Engineering an antibody Fv against a MarR family regulator

A phenylalanine at the end of a helix marked the site, amid leucines and charged side chains. It belonged to the target, a MarR family winged helix-turn-helix transcriptional regulator from Pseudomonadota.

Target sequence: MPNQNRTPTRREVGQQLSFALYSAANRMARLHKPLLEPFGLTFPQYLVMLELFSAAPRAVGDLGTKLGMDTGTITPLLKRLELLGVATRTRDRTDERRVLVALSATGEALRHELWG

Starting Fv: VH: EVQLQESGPSLVKPSQTLSLTCSVTGDSDIINHPSWIRKFPGNKLEYMGYITFRDRTKYHPSLKSRISITRDTSKNQHYLQLSSVTTEDTATYYCANLDLDYWGEGTLVTVSA VL: DIVLTQSPATLSVTPGDSVSLSCRASQSVDTDLHWYQQKSHESPRLLIKYASNLVSGIPSRFSGSGSGTDFTLSINSVETEDFGMYFCQQDDPTPFTFGGGTKLEIK

Backbone model:
């Protein structure tokens, strides 16, 4: 039985919140897996697609910042999306240090299936 | 939890079309982007190509004029056709997913007169 | 096409030895380099993805490192089941390519 009148310490509260957030994120990913498998997309790839539906083209760095992903995390996701033919990466003509990500025609066609 | 199994002839004559089937059993949704790989005598691996969930294909440039990868999702199968084969096409053929973390058992195809 | 050059072609060792296998790419593949093991009469098995990420179920004696053009697969304290072929593979742009392989054999 839980200890109904025990006030948790600050450390206990922080640890409980951290576990709750971790569990919620994992549950969200599991809930989306069956919906995404017919499209061959992982949950992080789906999040990238949603952001590109919202605004494209986008710099890789801007996508990473928006999604809370560092370069080592987002770059492989984008390369896989490009291999699937749903996104393209091109060098920014106005700044050669930047790579821009856009949806292909195939990627745009997924908008109603994934955003709906 | 998912299994891939190649099937087809083990012997094909030069100039014919090699046709292979990959059958997927178990959790077949994992194999949404099928691919084919072959291993030549001498342990040289060649990635042949893939097909996406929207039936877009990408083939190795050296095979582009001779290869066809197709699929039938209602049967959980995907297919390889390689036309105008020569003895240089003798290899063990594998089906796999795009990420190459699920592989079939492989089937040896010999091209010989 | 990106050429992956593996060295050595053959590595003869005694179980318990620690070894490193090299894969060098003809141009940068960033971290899109993966390592496979293939034993006789088996299909390839993925060991390491994205240069350094150990696949679930693969023993921790396997590790990978590198980025760009130079990559290493390390096996700490080789066991008898580790003998076989090892291939690197890149999937940063098409066509995907494999290295020529390193044969790990018993001394």
């Amino acid at each position: 039985m839980p200890n109904q009148n025990r006030t948790p310490t600050r450390r206990e509260v922080g640890q409980q919140l951290s576990f709750a957030l971790y569990s919620a994120a994992n549950r969200m990913a599991r809930l989306h897996k069956p919906l995404l498998e017919p499209f061959g997309l992982t949950f992080p790839q789906y999040l990238v697609m949603l952001e590109l539906f919202s605004a494209a083209p986008r710099a890789v760095g801007d996508l990473g910042t928006k999604l809370g992903m560092d370069t080592g995390t987002i770059t492989p996701l984008l390369k896989r999306l490009e291999l699937l033919g749903v996104a393209t990466r091109t060098r920014d003509r106005t700044d050669e240090r930047r790579v821009l990500v856009a949806l292909s025609a195939t990627g745009e066609a997924l908008r109603h299936e994934l955003w709906g | 939890e998912v299994q891939l199994q190649e099937s087809g002839p083990s012997l094909v004559k030069p100039s014919q079309t090699l046709s292979l089937t990959c059958s997927v059993t178990g959790d077949s949704d994992i194999i949404n982007h099928p691919s084919w790989i072959r291993k030549f005598p001498g342990n040289k691996l060649e990635y042949m190509g893939y097909i996406t969930f929207r039936d877009r294909t990408k083939y190795h440039p050296s095979l582009k004029s001779r290869i066809s990868i197709t699929r039938d999702t209602s049967k959980n199968q995907h297919y390889l056709q390689l036309s105008s084969v020569t003895t240089e096409d003798t290899a063990t053929y594998y089906c796999a997913n795009l990420d190459l973390d699920y592989w079939g058992e492989g089937t040896l195809v010999t091209v010989s007169a | 096409d990106i050429v992956l050059t593996q060295s050595p072609a053959t590595l003869s060792v005694t179980p318990g030895d620690s070894v490193s296998l090299s894969c060098r790419a003809s141009q940068s593949v960033d971290t899109d380099l993966h390592w496979y093991q293939q034993k006789s009469h088996e299909s390839p098995r993925l060991l390491i993805k994205y240069a350094s990420n150990l696949v679930s179920g693969i023993p921790s004696r396997f590790s990978g490192s590198g980025s760009g053009t130079d990559f290493t697969l390390s096996i700490n304290s080789v066991e008898t089941e580790d003998f076989g072929m090892y291939f690197c593979q890149q999937d940063d742009p098409t066509p995907f390519t494999f290295g020529g392989g390193t044969k790990l054999e018993i001394k």

Every binding outcome here came from a prediction, and the structures too were computed rather than measured. Binder residues are marked VH or VL, and numbering runs sequentially along each chain. Each step altered the parent sequence, meaning the best design up to that point.

The first step changed VL phenylalanine 96 to leucine in CDR-L3. The starting Fv could not be placed reliably on the target, so the phenylalanine had no assignable partners. The variant ranked lower. Its placement was also uncertain, leaving the loss unexplained.

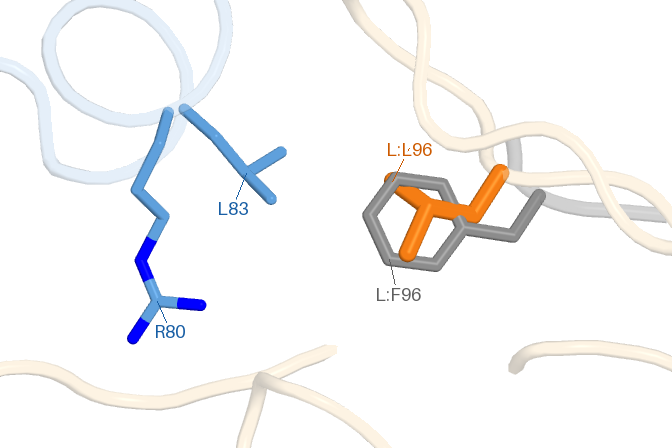
VL phenylalanine 96 to leucine, with the old side chain gray, the new one orange, and target Arg80 and Leu83 blue. Here and below, any dashes link polar atoms that lie close in one sampled model; only those that persist from model to model count as bonds in the text.

The second step changed VH phenylalanine 53 to tyrosine in CDR-H2, where the original contacts were likewise unknown. Predicted binding was reduced. No dependable pose emerged to show why the added hydroxyl was unfavorable.

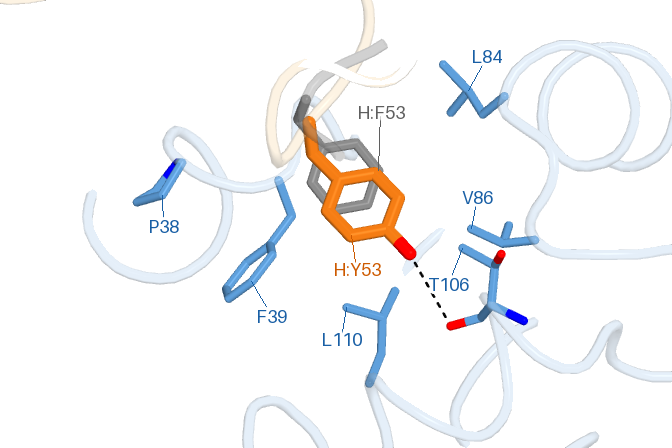
VH phenylalanine 53 to tyrosine, with target Phe39, Leu84, Val86 and Leu110.

The third step changed VL aspartate 32 to asparagine in CDR-L1, again without known contacts. This replacement was expected to enhance affinity and entered the parent sequence. The Fv now had a well-defined pose, with VL Asn32 hydrogen bonded to target Lys79. The amide may have offered the lysine a partner while easing the crowding of negative charge among the VL aspartates.

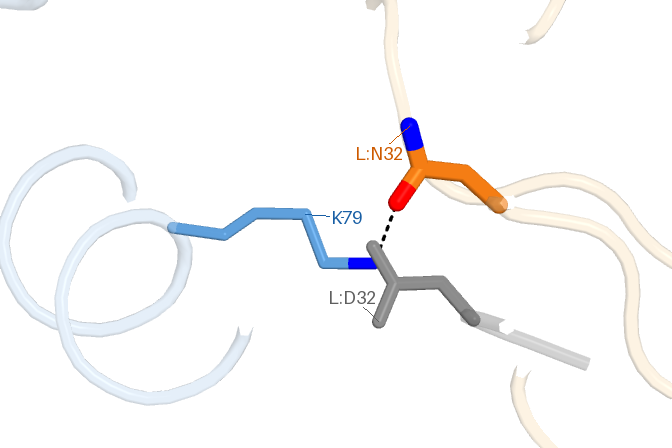
VL aspartate 32 to asparagine, with target Lys79.

The fourth step changed VH aspartate 29 to lysine in CDR-H1. The aspartate lay against target Lys33 in a salt bridge, but was also near the like-charged target Glu37. Predicted binding was essentially unchanged, and the parent sequence was kept. The lysine paired with Glu37 while approaching Lys33, apparently trading one attraction and repulsion for another. Elsewhere, VH Thr52 gained contact with target Leu84, and VH Asn32 lost its hydrogen bond to the target Gly40 backbone.

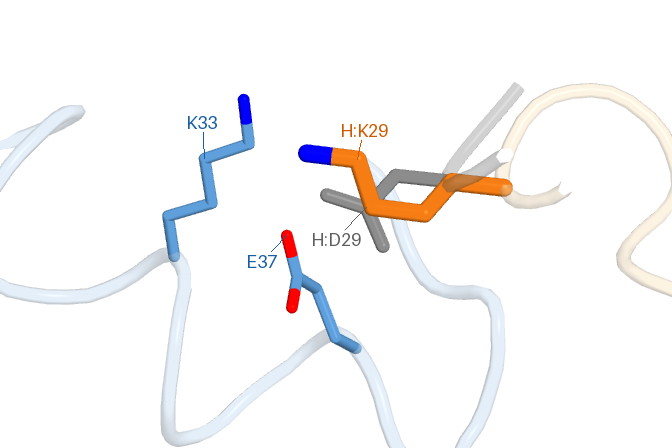
VH aspartate 29 to lysine, with target Lys33 and Glu37.

The fifth step changed VH phenylalanine 53 to proline. The aromatic ring had nestled against target Phe39, Val86, Thr106 and Leu110. The variant ranked far lower and could no longer be positioned reliably. Proline probably could not cover this largely hydrophobic patch, and may also have distorted the loop.

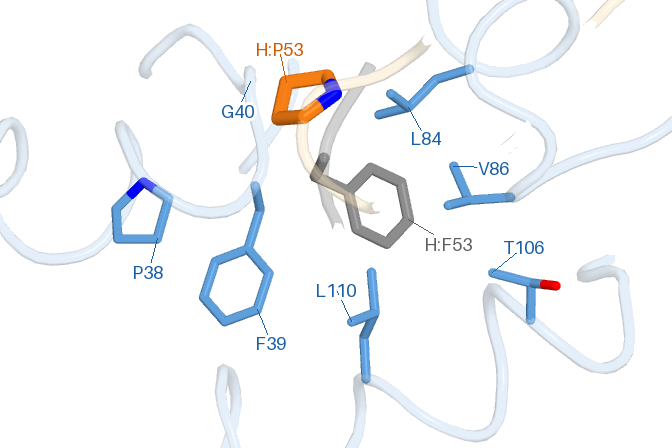
VH phenylalanine 53 to proline, with target Phe39, Val86, Thr106 and Leu110.

The sixth step combined VH phenylalanine 53 to tyrosine with VL tyrosine 50 to glutamine in CDR-L2. The phenylalanine occupied the hydrophobic patch, while VL Tyr50 rested on target Pro76 and Lys79 and hydrogen bonded to the latter. The pair was predicted to weaken binding greatly, and no trustworthy pose remained. Either replacement could have contributed, although the VH tyrosine had already been unfavorable alone.

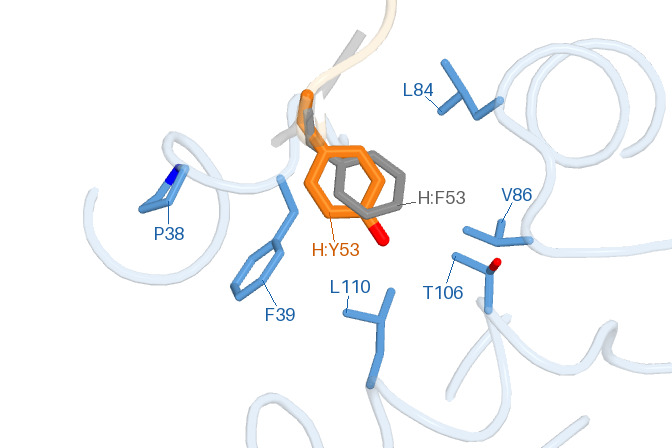
VH phenylalanine 53 to tyrosine, with target Phe39, Val86, Thr106 and Leu110.

The seventh step changed VH tyrosine 50 to leucine and VH arginine 56 to tyrosine, both in CDR-H2. VH Tyr50 touched target Leu83 and hydrogen bonded to its backbone, and the arginine lay against target Thr106, also making a hydrogen bond. Predicted binding was sharply reduced, with the new contacts unresolved. Losing those bonds was a plausible cause, but the two effects could not be separated.

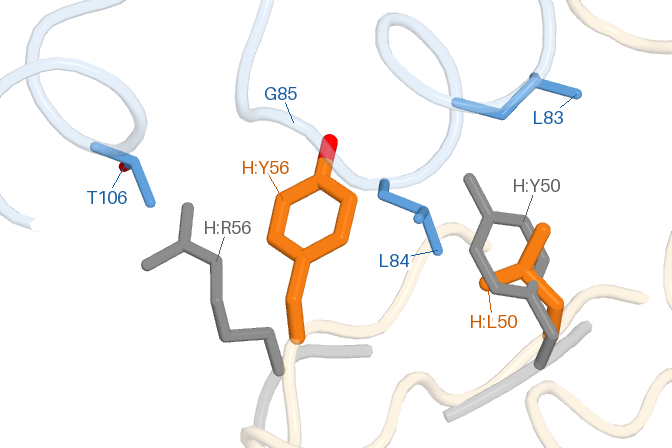
VH tyrosine 50 to leucine and arginine 56 to tyrosine, with target Leu83 and Thr106.

The eighth step changed VL tyrosine 50 to glycine and, in CDR-L3, VL aspartate 92 to serine. The tyrosine covered target Pro76 and Lys79. The aspartate touched Lys79 and formed a salt bridge with target Arg89, though close to target Glu82. This variant ranked far lower and had no settled orientation. Removing a ring and an ion pair together probably left VL too little to hold.

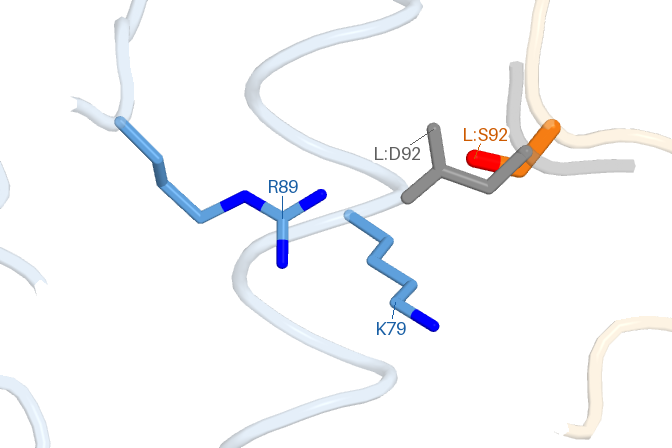
VL aspartate 92 to serine, with target Lys79 and Arg89.

The ninth step changed only VL tyrosine 50 to arginine, at the same contact with target Pro76 and Lys79. It was expected to reduce affinity severely. The pose became uncertain, suggesting that the ring was important, and a positive charge beside Lys79 may have added to the cost.

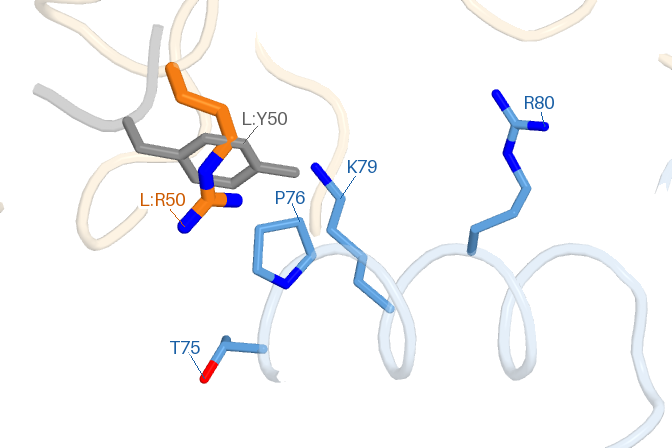
VL tyrosine 50 to arginine, with target Pro76, Lys79 and Arg80.

The tenth step paired VH phenylalanine 53 to isoleucine, on the hydrophobic patch, with VH aspartate 99 to arginine in CDR-H3. The aspartate had formed a salt bridge with target Arg80. Predicted binding was greatly reduced, and no new contacts could be assigned. Charge reversal, a poorer fit of the branched side chain, or both may have been responsible.

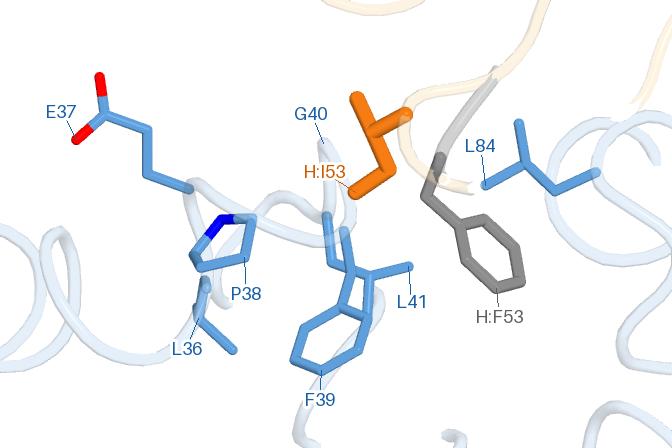
VH phenylalanine 53 to isoleucine, overlaid on the earlier design's pose, with target Pro38, Phe39 and Leu84.

The eleventh step changed VH aspartate 99 to alanine, altering only the partner of target Arg80. The variant ranked far lower and lacked a reliable pose. Because alanine introduced neither bulk nor positive charge, the missing salt bridge was the likeliest cause.

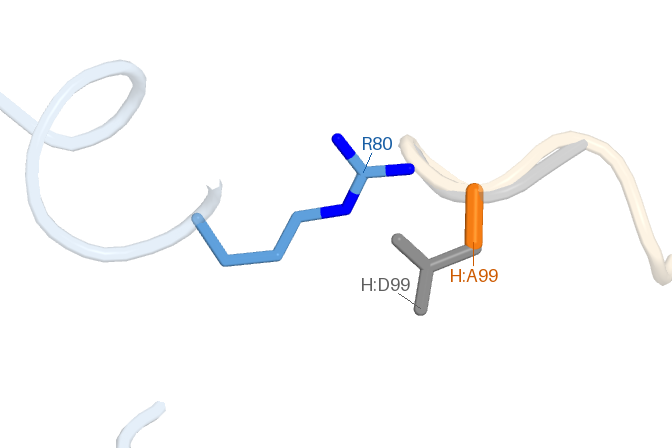
VH aspartate 99 to alanine, overlaid on the earlier design's pose, with target Arg80.

The twelfth step changed VH histidine 33 to tyrosine in CDR-H1 and VL tyrosine 50 to phenylalanine. The histidine touched target Gly40 and Leu84 and hydrogen bonded to the Gly40 backbone, while the tyrosine met target Pro76 and Lys79. Together the replacements were predicted to weaken binding markedly, leaving the interface undefined. Both positions stayed aromatic, so altered hydrogen bonding or extra bulk at VH position 33 may have mattered.

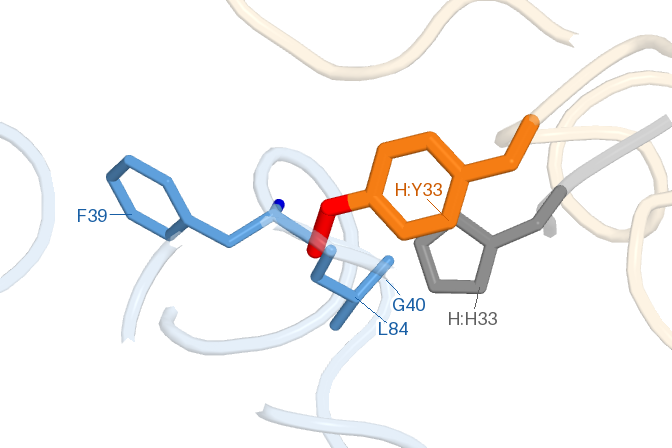
VH histidine 33 to tyrosine, with target Phe39, Gly40 and Leu84.

The thirteenth step changed VH threonine 52 to valine in CDR-H2, where threonine only grazed target Leu84. Predicted binding was improved, and the valine joined the parent sequence. It sat against Leu84, although VH Asn32 lost its hydrogen bond to the target Gly40 backbone. Exchanging a hydroxyl for a methyl preserved the branched shape and probably suited the nonpolar leucine better.

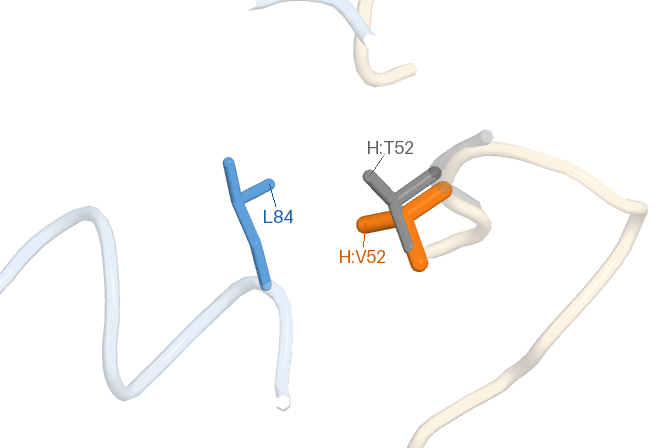
VH threonine 52 to valine, with target Leu84.

The fourteenth step changed VH phenylalanine 53 to histidine and VL aspartate 91 to tryptophan in CDR-L3. The phenylalanine lay on the hydrophobic patch, and the aspartate formed a salt bridge with target Lys79. The combination was expected to reduce affinity greatly and gave no credible pose. A more polar ring and a bulky substitute for the acid were both possible causes.

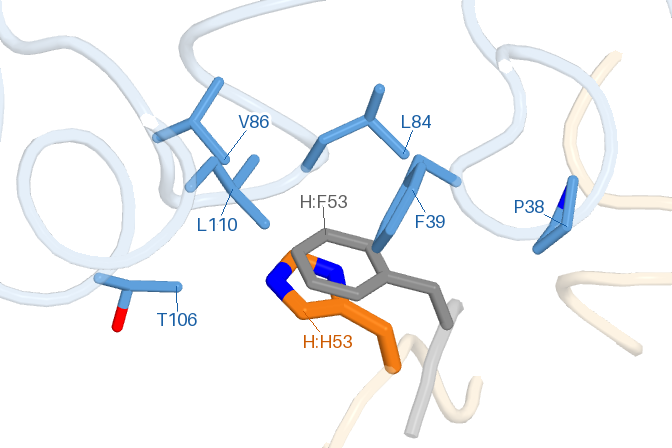
VH phenylalanine 53 to histidine, with target Phe39, Val86 and Leu110.

The fifteenth step changed VH asparagine 32 to leucine in CDR-H1, where the asparagine now only brushed target Gly40. The variant ranked about level and was not carried forward. Leucine found no lasting partner, but VH Ile31 met target Gly40 and Thr42, and the VH Ser28 backbone hydrogen bonded to target Lys33. The loop seemed to adjust without net benefit.

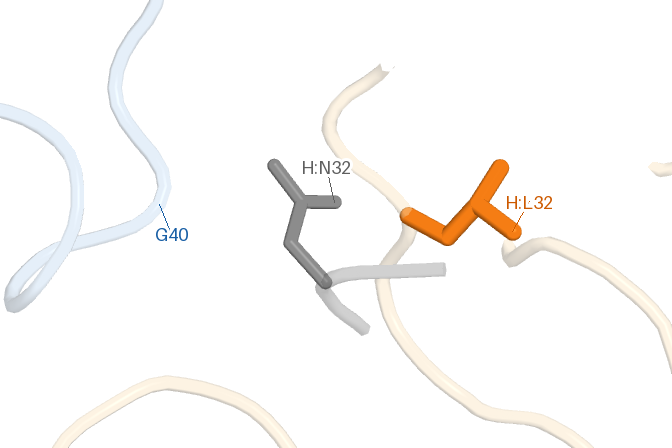
VH asparagine 32 to leucine, with target Gly40.

The sixteenth step changed VL tyrosine 50 to phenylalanine and VL aspartate 92 to asparagine. In this parent sequence the tyrosine touched target Pro76 and Lys79 without a hydrogen bond, and the aspartate still touched Lys79 and paired with target Arg89. Predicted binding was strongly reduced, and the placement became unreliable. The lost salt bridge offered one explanation, though a role for the hydroxyl could not be excluded.

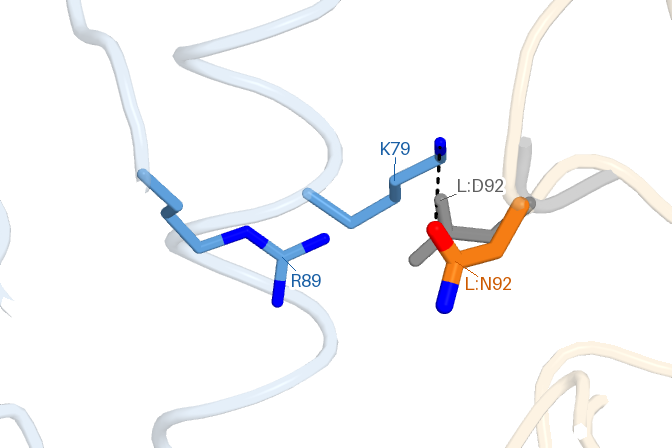
VL aspartate 92 to asparagine, with target Lys79 and Arg89.

The seventeenth step changed VH proline 34 to leucine in CDR-H1 and VH aspartate 99 to glutamate. The proline had no persistent target contact, and the aspartate paired with target Arg80. The variant ranked far higher and became the parent sequence. VH Glu99 kept the salt bridge, while VH Leu34 made no regular contact. VH Asp29 now also paired with Arg80, VH Ser28 touched target Glu37, and VH Asn32 hydrogen bonded to the Glu37 backbone. Removing proline may have let CDR-H1 resettle, and the longer acid may have reached Arg80 more easily, but neither replacement was tested alone.

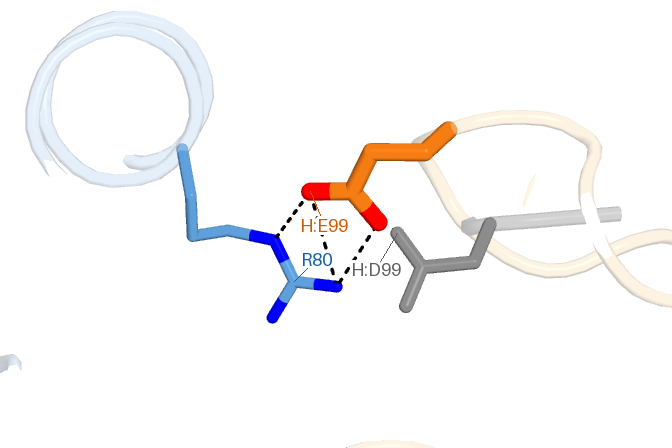
VH aspartate 99 to glutamate, with target Arg80.

The eighteenth step changed VH arginine 54 to leucine in CDR-H2, where the arginine formed a salt bridge with target Glu113. This was predicted to weaken binding. Leucine made no sustained contact, so the ion pair was apparently lost without compensation.

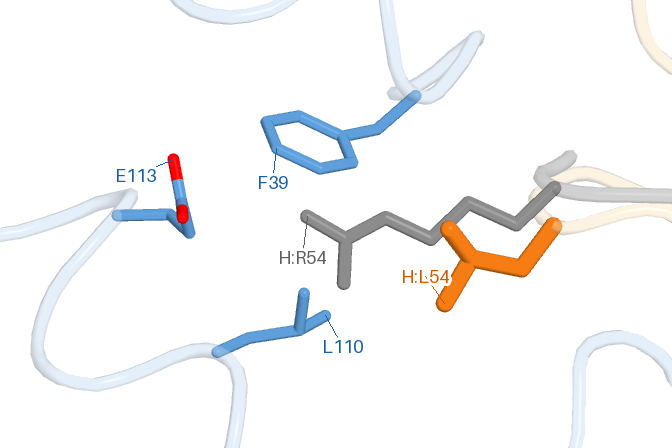
VH arginine 54 to leucine, with target Phe39, Leu110 and Glu113.

The best design came from the seventeenth step and carried VL Asn32 with VH Leu34, Val52 and Glu99. It ranked far higher than the start and had a confidently predicted interface.

Final Fv: VH: EVQLQESGPSLVKPSQTLSLTCSVTGDSDIINHLSWIRKFPGNKLEYMGYIVFRDRTKYHPSLKSRISITRDTSKNQHYLQLSSVTTEDTATYYCANLELDYWGEGTLVTVSA VL: DIVLTQSPATLSVTPGDSVSLSCRASQSVDTNLHWYQQKSHESPRLLIKYASNLVSGIPSRFSGSGSGTDFTLSINSVETEDFGMYFCQQDDPTPFTFGGGTKLEIK

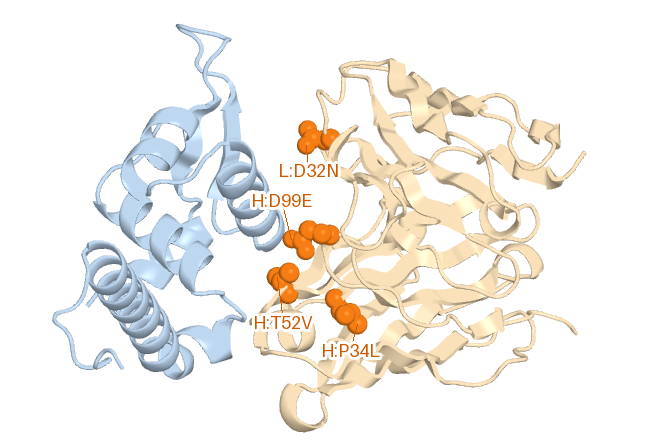
The final complex, with the target pale blue, the binder pale orange, and side chains that differ from the start as orange spheres.

Overall, the predictions favored a hydrophobic center bordered by complementary charges. At the center, VH Phe53 covered target Phe39, Leu84, Val86 and Leu110, and a small nonpolar residue at VH position 52 suited Leu84. VH Tyr50, VH Leu98 and VL Phe96 surrounded target Leu83, while VH His33 and Tyr50 hydrogen bonded to the target backbone.

At the border, the favored design placed acids at VH positions 29 and 99 for target Arg80, and at VL positions 30, 91 and 92 for target Arg91, Lys79 and Arg89, respectively. Lys79 was also served by a neutral amide at VL position 32 and by VL Tyr50, and target Glu113 by VH Arg54. The predictions argued against replacing VH Phe53 or VL Tyr50, shrinking VL Phe96, or removing the charge at VH positions 54 and 99. The case for keeping VL Asp91 and Asp92 and VH His33, Tyr50 and Arg56 was less certain, since each was changed only alongside another residue.